# Designing an antibody Fv against a Eubacteriales helix-turn-helix protein

We begin with an antibody Fv that sits against a helix and neighbouring loops of its target, a helix-turn-helix domain-containing protein from Eubacteriales.

Target: MNERLKKLRKSLDMTQQQFADKLGVKRNTVGQWECGINALTDQTIFSICREFHVNEEWLRTGNGEMFVEETPDEEFMRMAKAVASGDTEADRMIRRTLMYFYEMDDLGRKTLMNFVKYISGNDEPSGGTEHFPATPEELEEKYPPIEEEGKKKRSS

Starting design: VH: QVQLVQSGAEVKKPGSSVKVSCKASGGSLSYGRYSWVRQAPGQGLEYLGWINTARDITKYNEKFKGRVTITADKSTSTAYMELSSLRSEDTAVYYCARGDLNPDEVSPLAYWGQGTMVTVSS VL: DVVMTQSPLSLPVTLGQPASISCRSSQSLVDDDGDTDLYWFQQRPGQSPRRLIYKVSNRDSGVPDRFSGSGSGTDFTLKISRVEAEDVGVYYCMQELNGRGTFGQGTKLEIK

Modelled complex:
Amino acid sequence: MNERLKKLRKSLDMTQQQFADKLGVKRNTVGQWECGINALTDQTIFSICREFHVNEEWLRTGNGEMFVEETPDEEFMRMAKAVASGDTEADRMIRRTLMYFYEMDDLGRKTLMNFVKYISGNDEPSGGTEHFPATPEELEEKYPPIEEEGKKKRSS
Amino acid sequence: QVQLVQSGAEVKKPGSSVKVSCKASGGSLSYGRYSWVRQAPGQGLEYLGWINTARDITKYNEKFKGRVTITADKSTSTAYMELSSLRSEDTAVYYCARGDLNPDEVSPLAYWGQGTMVTVSS
Amino acid sequence: DVVMTQSPLSLPVTLGQPASISCRSSQSLVDDDGDTDLYWFQQRPGQSPRRLIYKVSNRDSGVPDRFSGSGSGTDFTLKISRVEAEDVGVYYCMQELNGRGTFGQGTKLEIK
């Protein structure tokens, strides 16, 4: 296990100090693990595997691949958690930006998406866009009041 | 076996940018080091830099400071190298290479792409 | 940056005879982990480079045993015990101390 730990750290292109910093331990502790002076605890093994996406079976026994693959959704969640707990000015700005867009109503989000499509050149304005009503009567005709309790579909 | 396939040859004007892709296949490839090396006609090999996708860490040759950008897309196992503010002396074959993730042999530049010729001429 | 100096730069060899290529670094290549980050590459005419030797003396899979690497500190040698026609090409040493790779100038091996 000590030789595999060193191989993991080198495959990550990390010094002992950088590896220790990510795990919240002293550099000397990593050195002692890699030399076999101190054994890794189960808790330490879990922390290493979580922090670096390591296959626990590989670290313990050498069987299987060194790394575990992330799905796109797992990658997003990991990044979101890092930003949520981050302390940099950029992390704070990212959090504010996400909260701002999340709190937008559906109209706001649609407007933003249409703006982005327009400036990127990806969208023709009239794709699925209906003619907007110009009068109160047209508005009620196209978007009848949502009387959800049993209102049948809009007359078109 | 790991195979690396690079994008096609490019002809560029001075002052423009080029972005070369390197797609890896075979083996377990989402995490690892992708390196970029170039070779001017009749010249030796010159290291540009690398990305480690397990940590999204990059390192660049200082000679290219600010002009080279190395990125990767783990979902497609593709690395990219972008060189900006091109000069005539940037005319070269650009190689990508990948490290060996074999548990017994952690080492750089184990597998090489076919190379991409970039020609910078006015 | 670490400077890598190869000699000779041109190496004509009679088929079946030994060849030896020297590589010297401007500083020790021993890293903090005790590994020596010295590598050898072969580039046949018209081909991409191919790694032959990693960490001074370890042959890559598929590399004939007539290739051997040796050395320590700042002085390294690639040897070919019996040169074959397929060995024609340019040979490069490379160091990657602290993740900052640099190549030697290359040694062009030719059959006399």

Numbering runs sequentially along each chain, without an antibody scheme. Heavy-chain R33, W50 and N52 gather around target D13, while heavy-chain Y31 and A54 rest against target F67. Light-chain D31, D33 and D35 form salt bridges with target K10. The structures are computed, and every effect on binding reflects how a prediction rates the interface, with nothing measured.

1. We first try heavy-chain W50→T/D104→Y, and the computed binding call is a loss. W50 lies against target D13, whereas D104 only grazes target K7; the variant cannot be placed reliably. Threonine probably cannot fill the space of the tryptophan ring, though either mutation could be responsible. The start remains our working design.

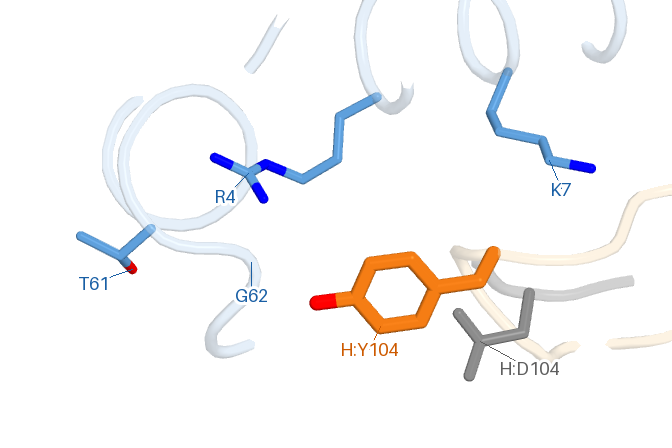
Heavy-chain D104→Y, with the old side chain gray, the new one orange, and target R4, K7, T61 and G62 blue. Each close-up shows one of several predicted models, with close polar atoms joined by dashes; the text counts only contacts that most of the models share.

2. With heavy-chain S30→D/P103→Y, predicted affinity about matches the working design. Position 30 trades a hydrogen bond to target E69 for a like charge beside it. Tyrosine only brushes target E3, K7 and W58, giving up proline's backbone hydrogen bond to K7 and its packing against W58. New backbone bonds from heavy-chain L101 and N102 to target K7 may compensate. We keep neither mutation.

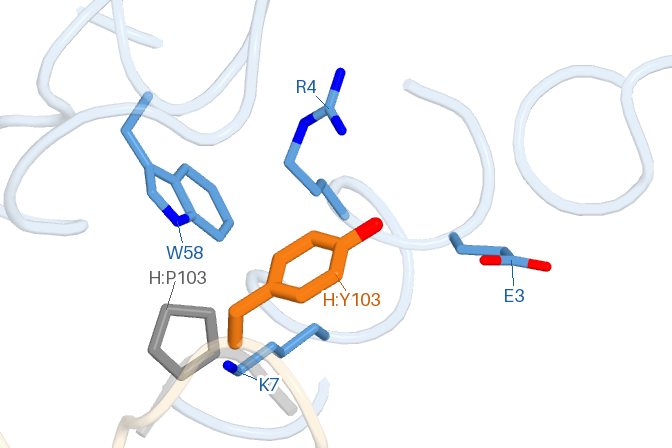
Heavy-chain P103→Y beside target E3, R4, K7 and W58.

3. Heavy-chain P103→E seems, in the prediction, favorable to binding. The backbone hydrogen bond to target K7 survives, while the contact with target W58 goes. A negative side chain may suit the neighbourhood of that lysine, but no salt bridge appears, so the contacts alone do not explain the gain. E103 joins the working design.

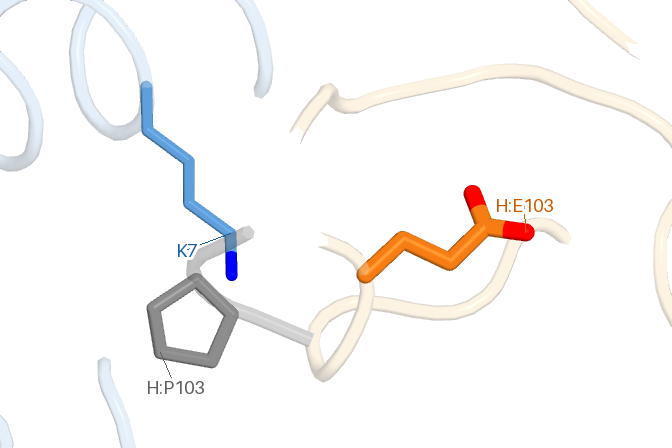
Heavy-chain P103→E near target K7, with the old binder laid onto the new pose.

4. For heavy-chain S30→T/Y31→N, the modelled binding call is a loss. Threonine scarcely reaches target E69, to which serine donates a hydrogen bond. Asparagine still meets target F67, but presumably makes a poorer partner for a phenyl ring than tyrosine does. Either change could account for the result, and we set both aside.

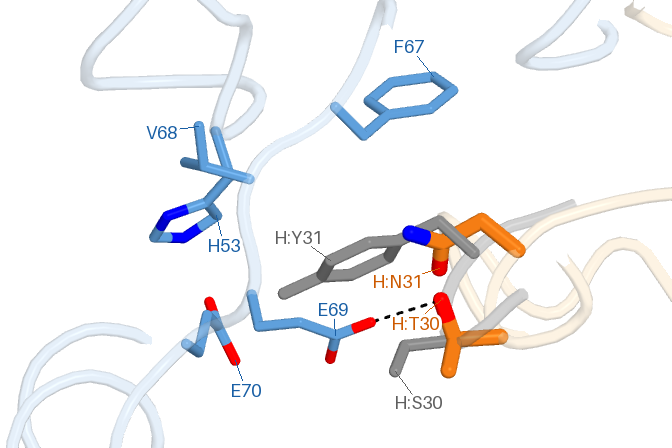
Heavy-chain S30→T/Y31→N with target H53, F67, V68, E69 and E70.

5. The variant with heavy-chain A54→Y/light-chain N98→K has an expected affinity roughly level with the working design. The pose shifts, yet tyrosine leans on target F67 as alanine does, and light-chain position 98 makes no lasting contact in either form. The extra bulk brings no evident benefit in this pairing, so our design stands.

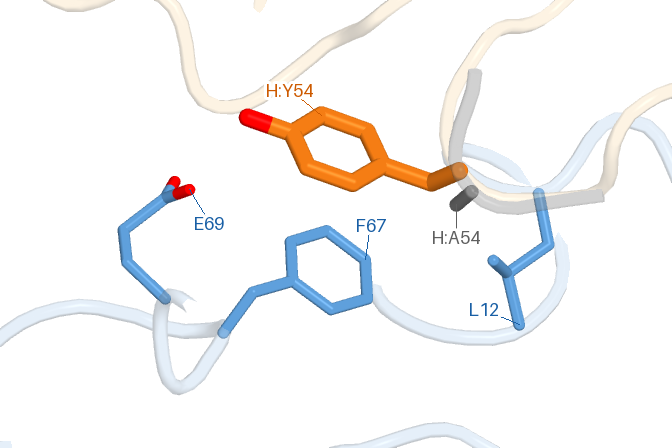
Heavy-chain A54→Y beside target L12, F67 and E69.

6. Placed in the working design, heavy-chain N52→T/L101→Y appears strongly unfavorable to predicted binding. N52 hydrogen-bonds to target D13 and the backbone of target S11, and nestles against target L12 and D13. L101 makes a backbone hydrogen bond to target K7 and touches target F67. The variant has no dependable pose. Threonine may lack asparagine's reach, or tyrosine may crowd the leucine's site; we discard both.

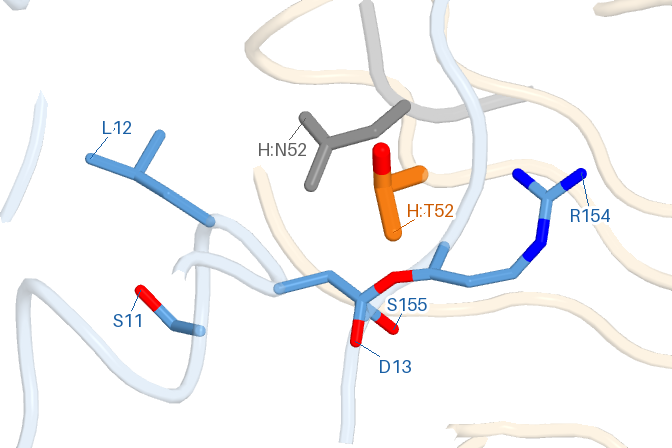
Heavy-chain N52→T with target residues including S11, L12 and D13.

7. The computed call for heavy-chain N52→Y/E103→Y is a large loss of binding. With no trustworthy pose, we cannot follow the bonds from N52 to target S11 and D13, or from E103 to target K7. Tyrosine at 103 is tolerated in round 2, so suspicion falls mainly on the bulky replacement of N52, although the helpful glutamate is lost too. Neither mutation stays.

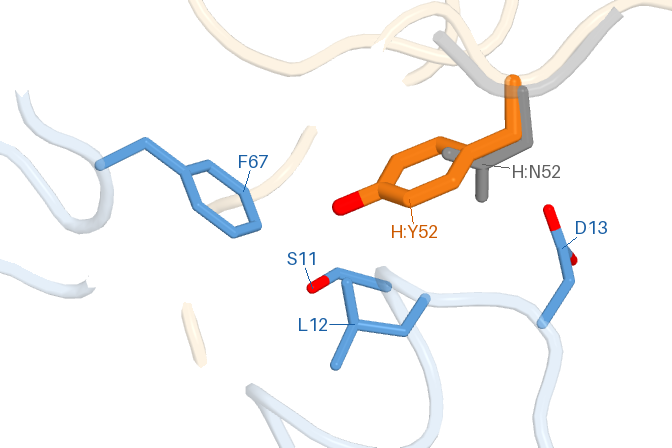
Heavy-chain N52→Y, laid onto the earlier design's pose, with target S11, L12, D13 and F67.

8. With heavy-chain S28→F/L101→D, predicted affinity falls below the working design. The binder shifts, and position 28 loses touch with target E65. Aspartate preserves the backbone bond to target K7 but not leucine's contact with target F67, plausibly because a carboxylate suits a nonpolar ring poorly. We leave this pair behind.

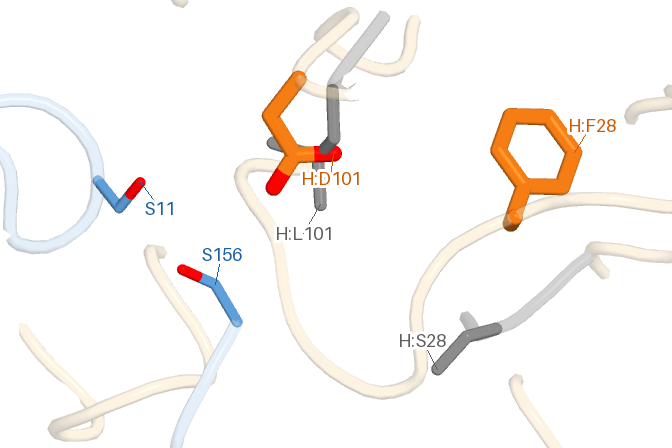
Heavy-chain S28→F/L101→D with target S11 and S156, the old binder laid onto the new pose.

9. Heavy-chain W50→S/R55→L looks, as modelled, highly unfavorable to binding. Beforehand, W50 covers target D13, and R55 lies along target L12, M14 and F52 despite the like charge of target K22 nearby. Afterwards, no convincing placement emerges. Together with round 1, this suggests that the large ring matters, though neither round isolates it. Both original residues stay.

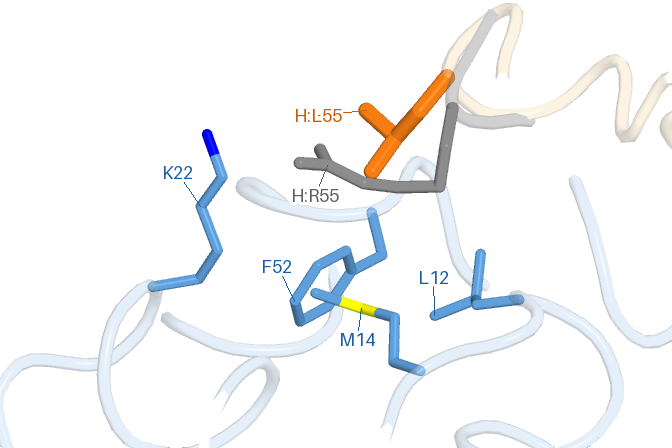
Heavy-chain R55→L, laid onto the earlier design's pose, with target L12, M14, K22 and F52.

10. For heavy-chain S30→R/light-chain G99→R, the predicted binding call is a gain. Where serine offers a hydrogen bond, R30 both rests against target E69 and makes a backbone hydrogen bond with it. R99 forms a salt bridge with target D13, despite nearby target K10, where glycine has no stable contact. The pose moves, and heavy-chain N52 stops packing against target D13. Positive charge probably suits these acidic spots, but we cannot divide the credit. Both mutations go forward.

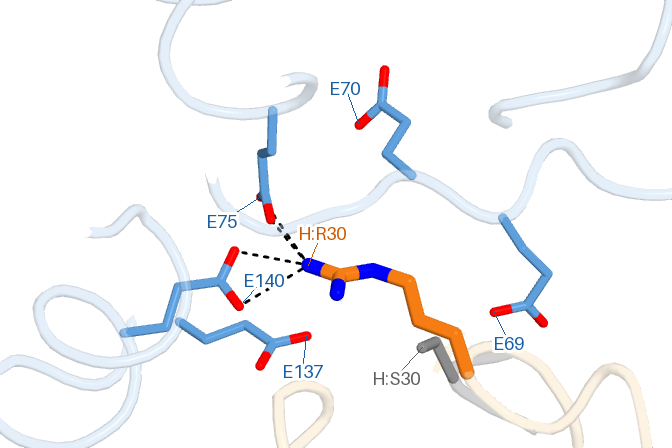
Heavy-chain S30→R with target residues including E69, E70 and E75, the old binder laid onto the new pose.

11. Heavy-chain S28→F on its own leaves computed affinity about equal to the working design. Serine and phenylalanine both contact target E65 and E69, and heavy-chain R55 picks up target F52. This hints that L101→D is the costly mutation in round 8, although the background now differs. We retain serine.

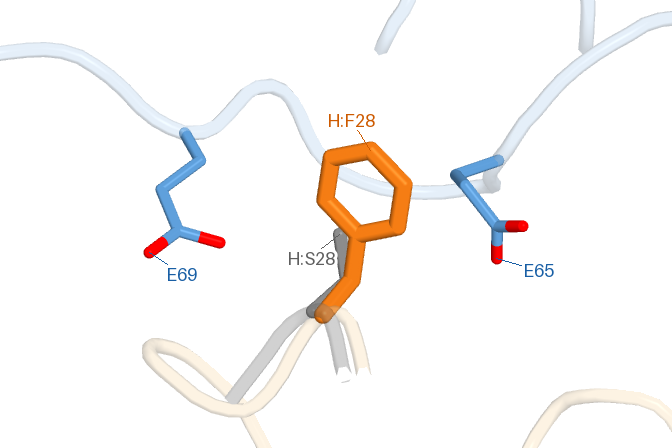
Heavy-chain S28→F beside target E65 and E69.

12. It seems that heavy-chain L29→S/E105→D is favorable to modelled binding. Position 29 gives up its backbone hydrogen bond to target E69, position 105 has no persistent contact before or after, and heavy-chain V106 loses target S11. These contacts do not explain the improvement. We carry both mutations forward.

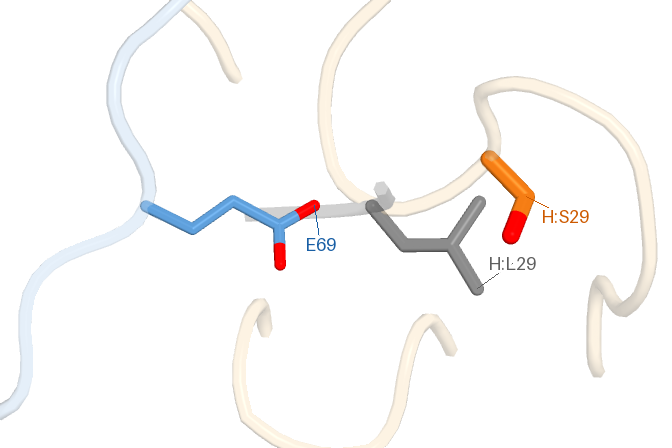
Heavy-chain L29→S with target E69.

13. The computed binding call for heavy-chain V106→S is a loss. Valine sits against target K7, whereas serine merely skims target K7, K10 and S11. Valine's methyl groups probably suit the hydrocarbon stretch of lysine, and a new salt bridge from heavy-chain R30 to target E69 does not make up the difference. Valine stays.

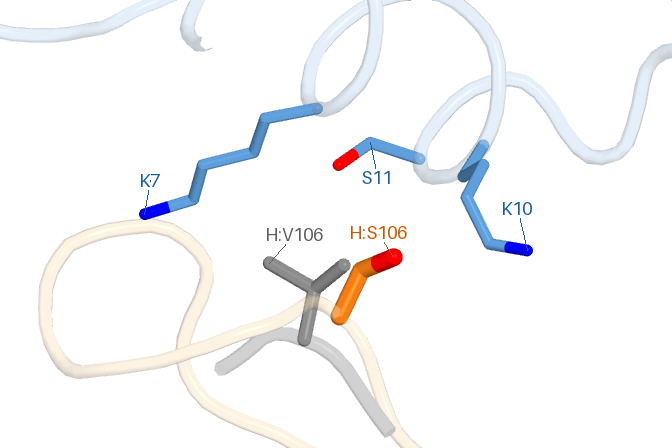
Heavy-chain V106→S beside target K7, K10 and S11.

14. With heavy-chain R33→K/light-chain D33→Q, predicted affinity drops far below the working design. Lysine keeps the salt bridge to target D13, and heavy-chain N102 gains a backbone bond to target K7. Glutamine hydrogen-bonds to target R9 and Q16 and removes a like charge near target E34, but forfeits aspartate's salt bridges to target R9 and K10 and its backbone bond to target K6. Losing those bridges is the likelier cause, though the lysine may contribute. We adopt neither.

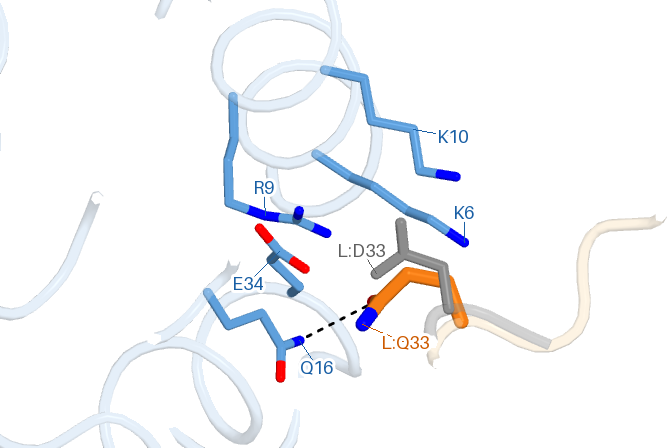
Light-chain D33→Q among target K6, R9, K10, Q16 and E34.

Our best design overall comes from round 12. It carries heavy-chain L29→S/S30→R/P103→E/E105→D and light-chain G99→R, and is predicted to bind far better than the start, with moderate confidence in its modelled interface.

Final design: VH: QVQLVQSGAEVKKPGSSVKVSCKASGGSSRYGRYSWVRQAPGQGLEYLGWINTARDITKYNEKFKGRVTITADKSTSTAYMELSSLRSEDTAVYYCARGDLNEDDVSPLAYWGQGTMVTVSS VL: DVVMTQSPLSLPVTLGQPASISCRSSQSLVDDDGDTDLYWFQQRPGQSPRRLIYKVSNRDSGVPDRFSGSGSGTDFTLKISRVEAEDVGVYYCMQELNRRGTFGQGTKLEIK

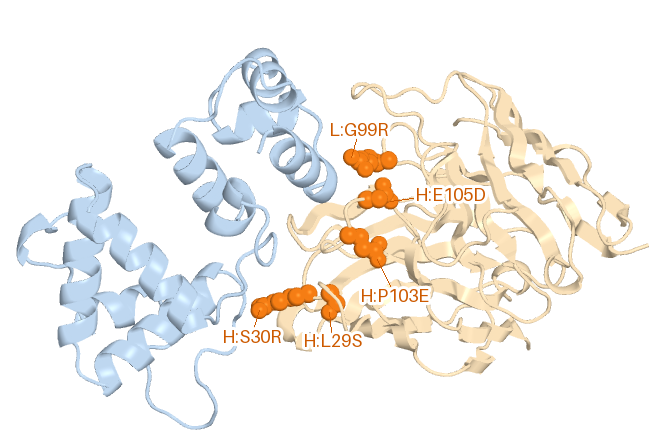
The whole final complex, with the target pale blue, the binder pale orange and side chains that differ from the start as orange spheres.

So what does this target want? The predictions favor acids facing its basic helix: light-chain D31, D33 and D35 at target K10, with D33 also reaching target R9, and heavy-chain E103 near target K7. Around target D13, they favor arginines at heavy-chain 33 and light-chain 99, the broad ring of heavy-chain W50 and the hydrogen-bonding amide of heavy-chain N52. Heavy-chain R30 meets target E69, and heavy-chain R55 stretches along target L12 and M14. Nonpolar surface completes the fit, with heavy-chain Y31 and L101 on target F67 and heavy-chain V106 on target K7, while heavy-chain 28 and 54 appear to tolerate aromatic rings.

The predictions argue against shrinking heavy-chain W50, replacing heavy-chain N52, neutralizing light-chain D33, or putting small polar residues at the nonpolar contacts. Of these preferences, those for heavy-chain E103 and V106 rest on single mutations; the others are inferred from paired changes and modelled contacts.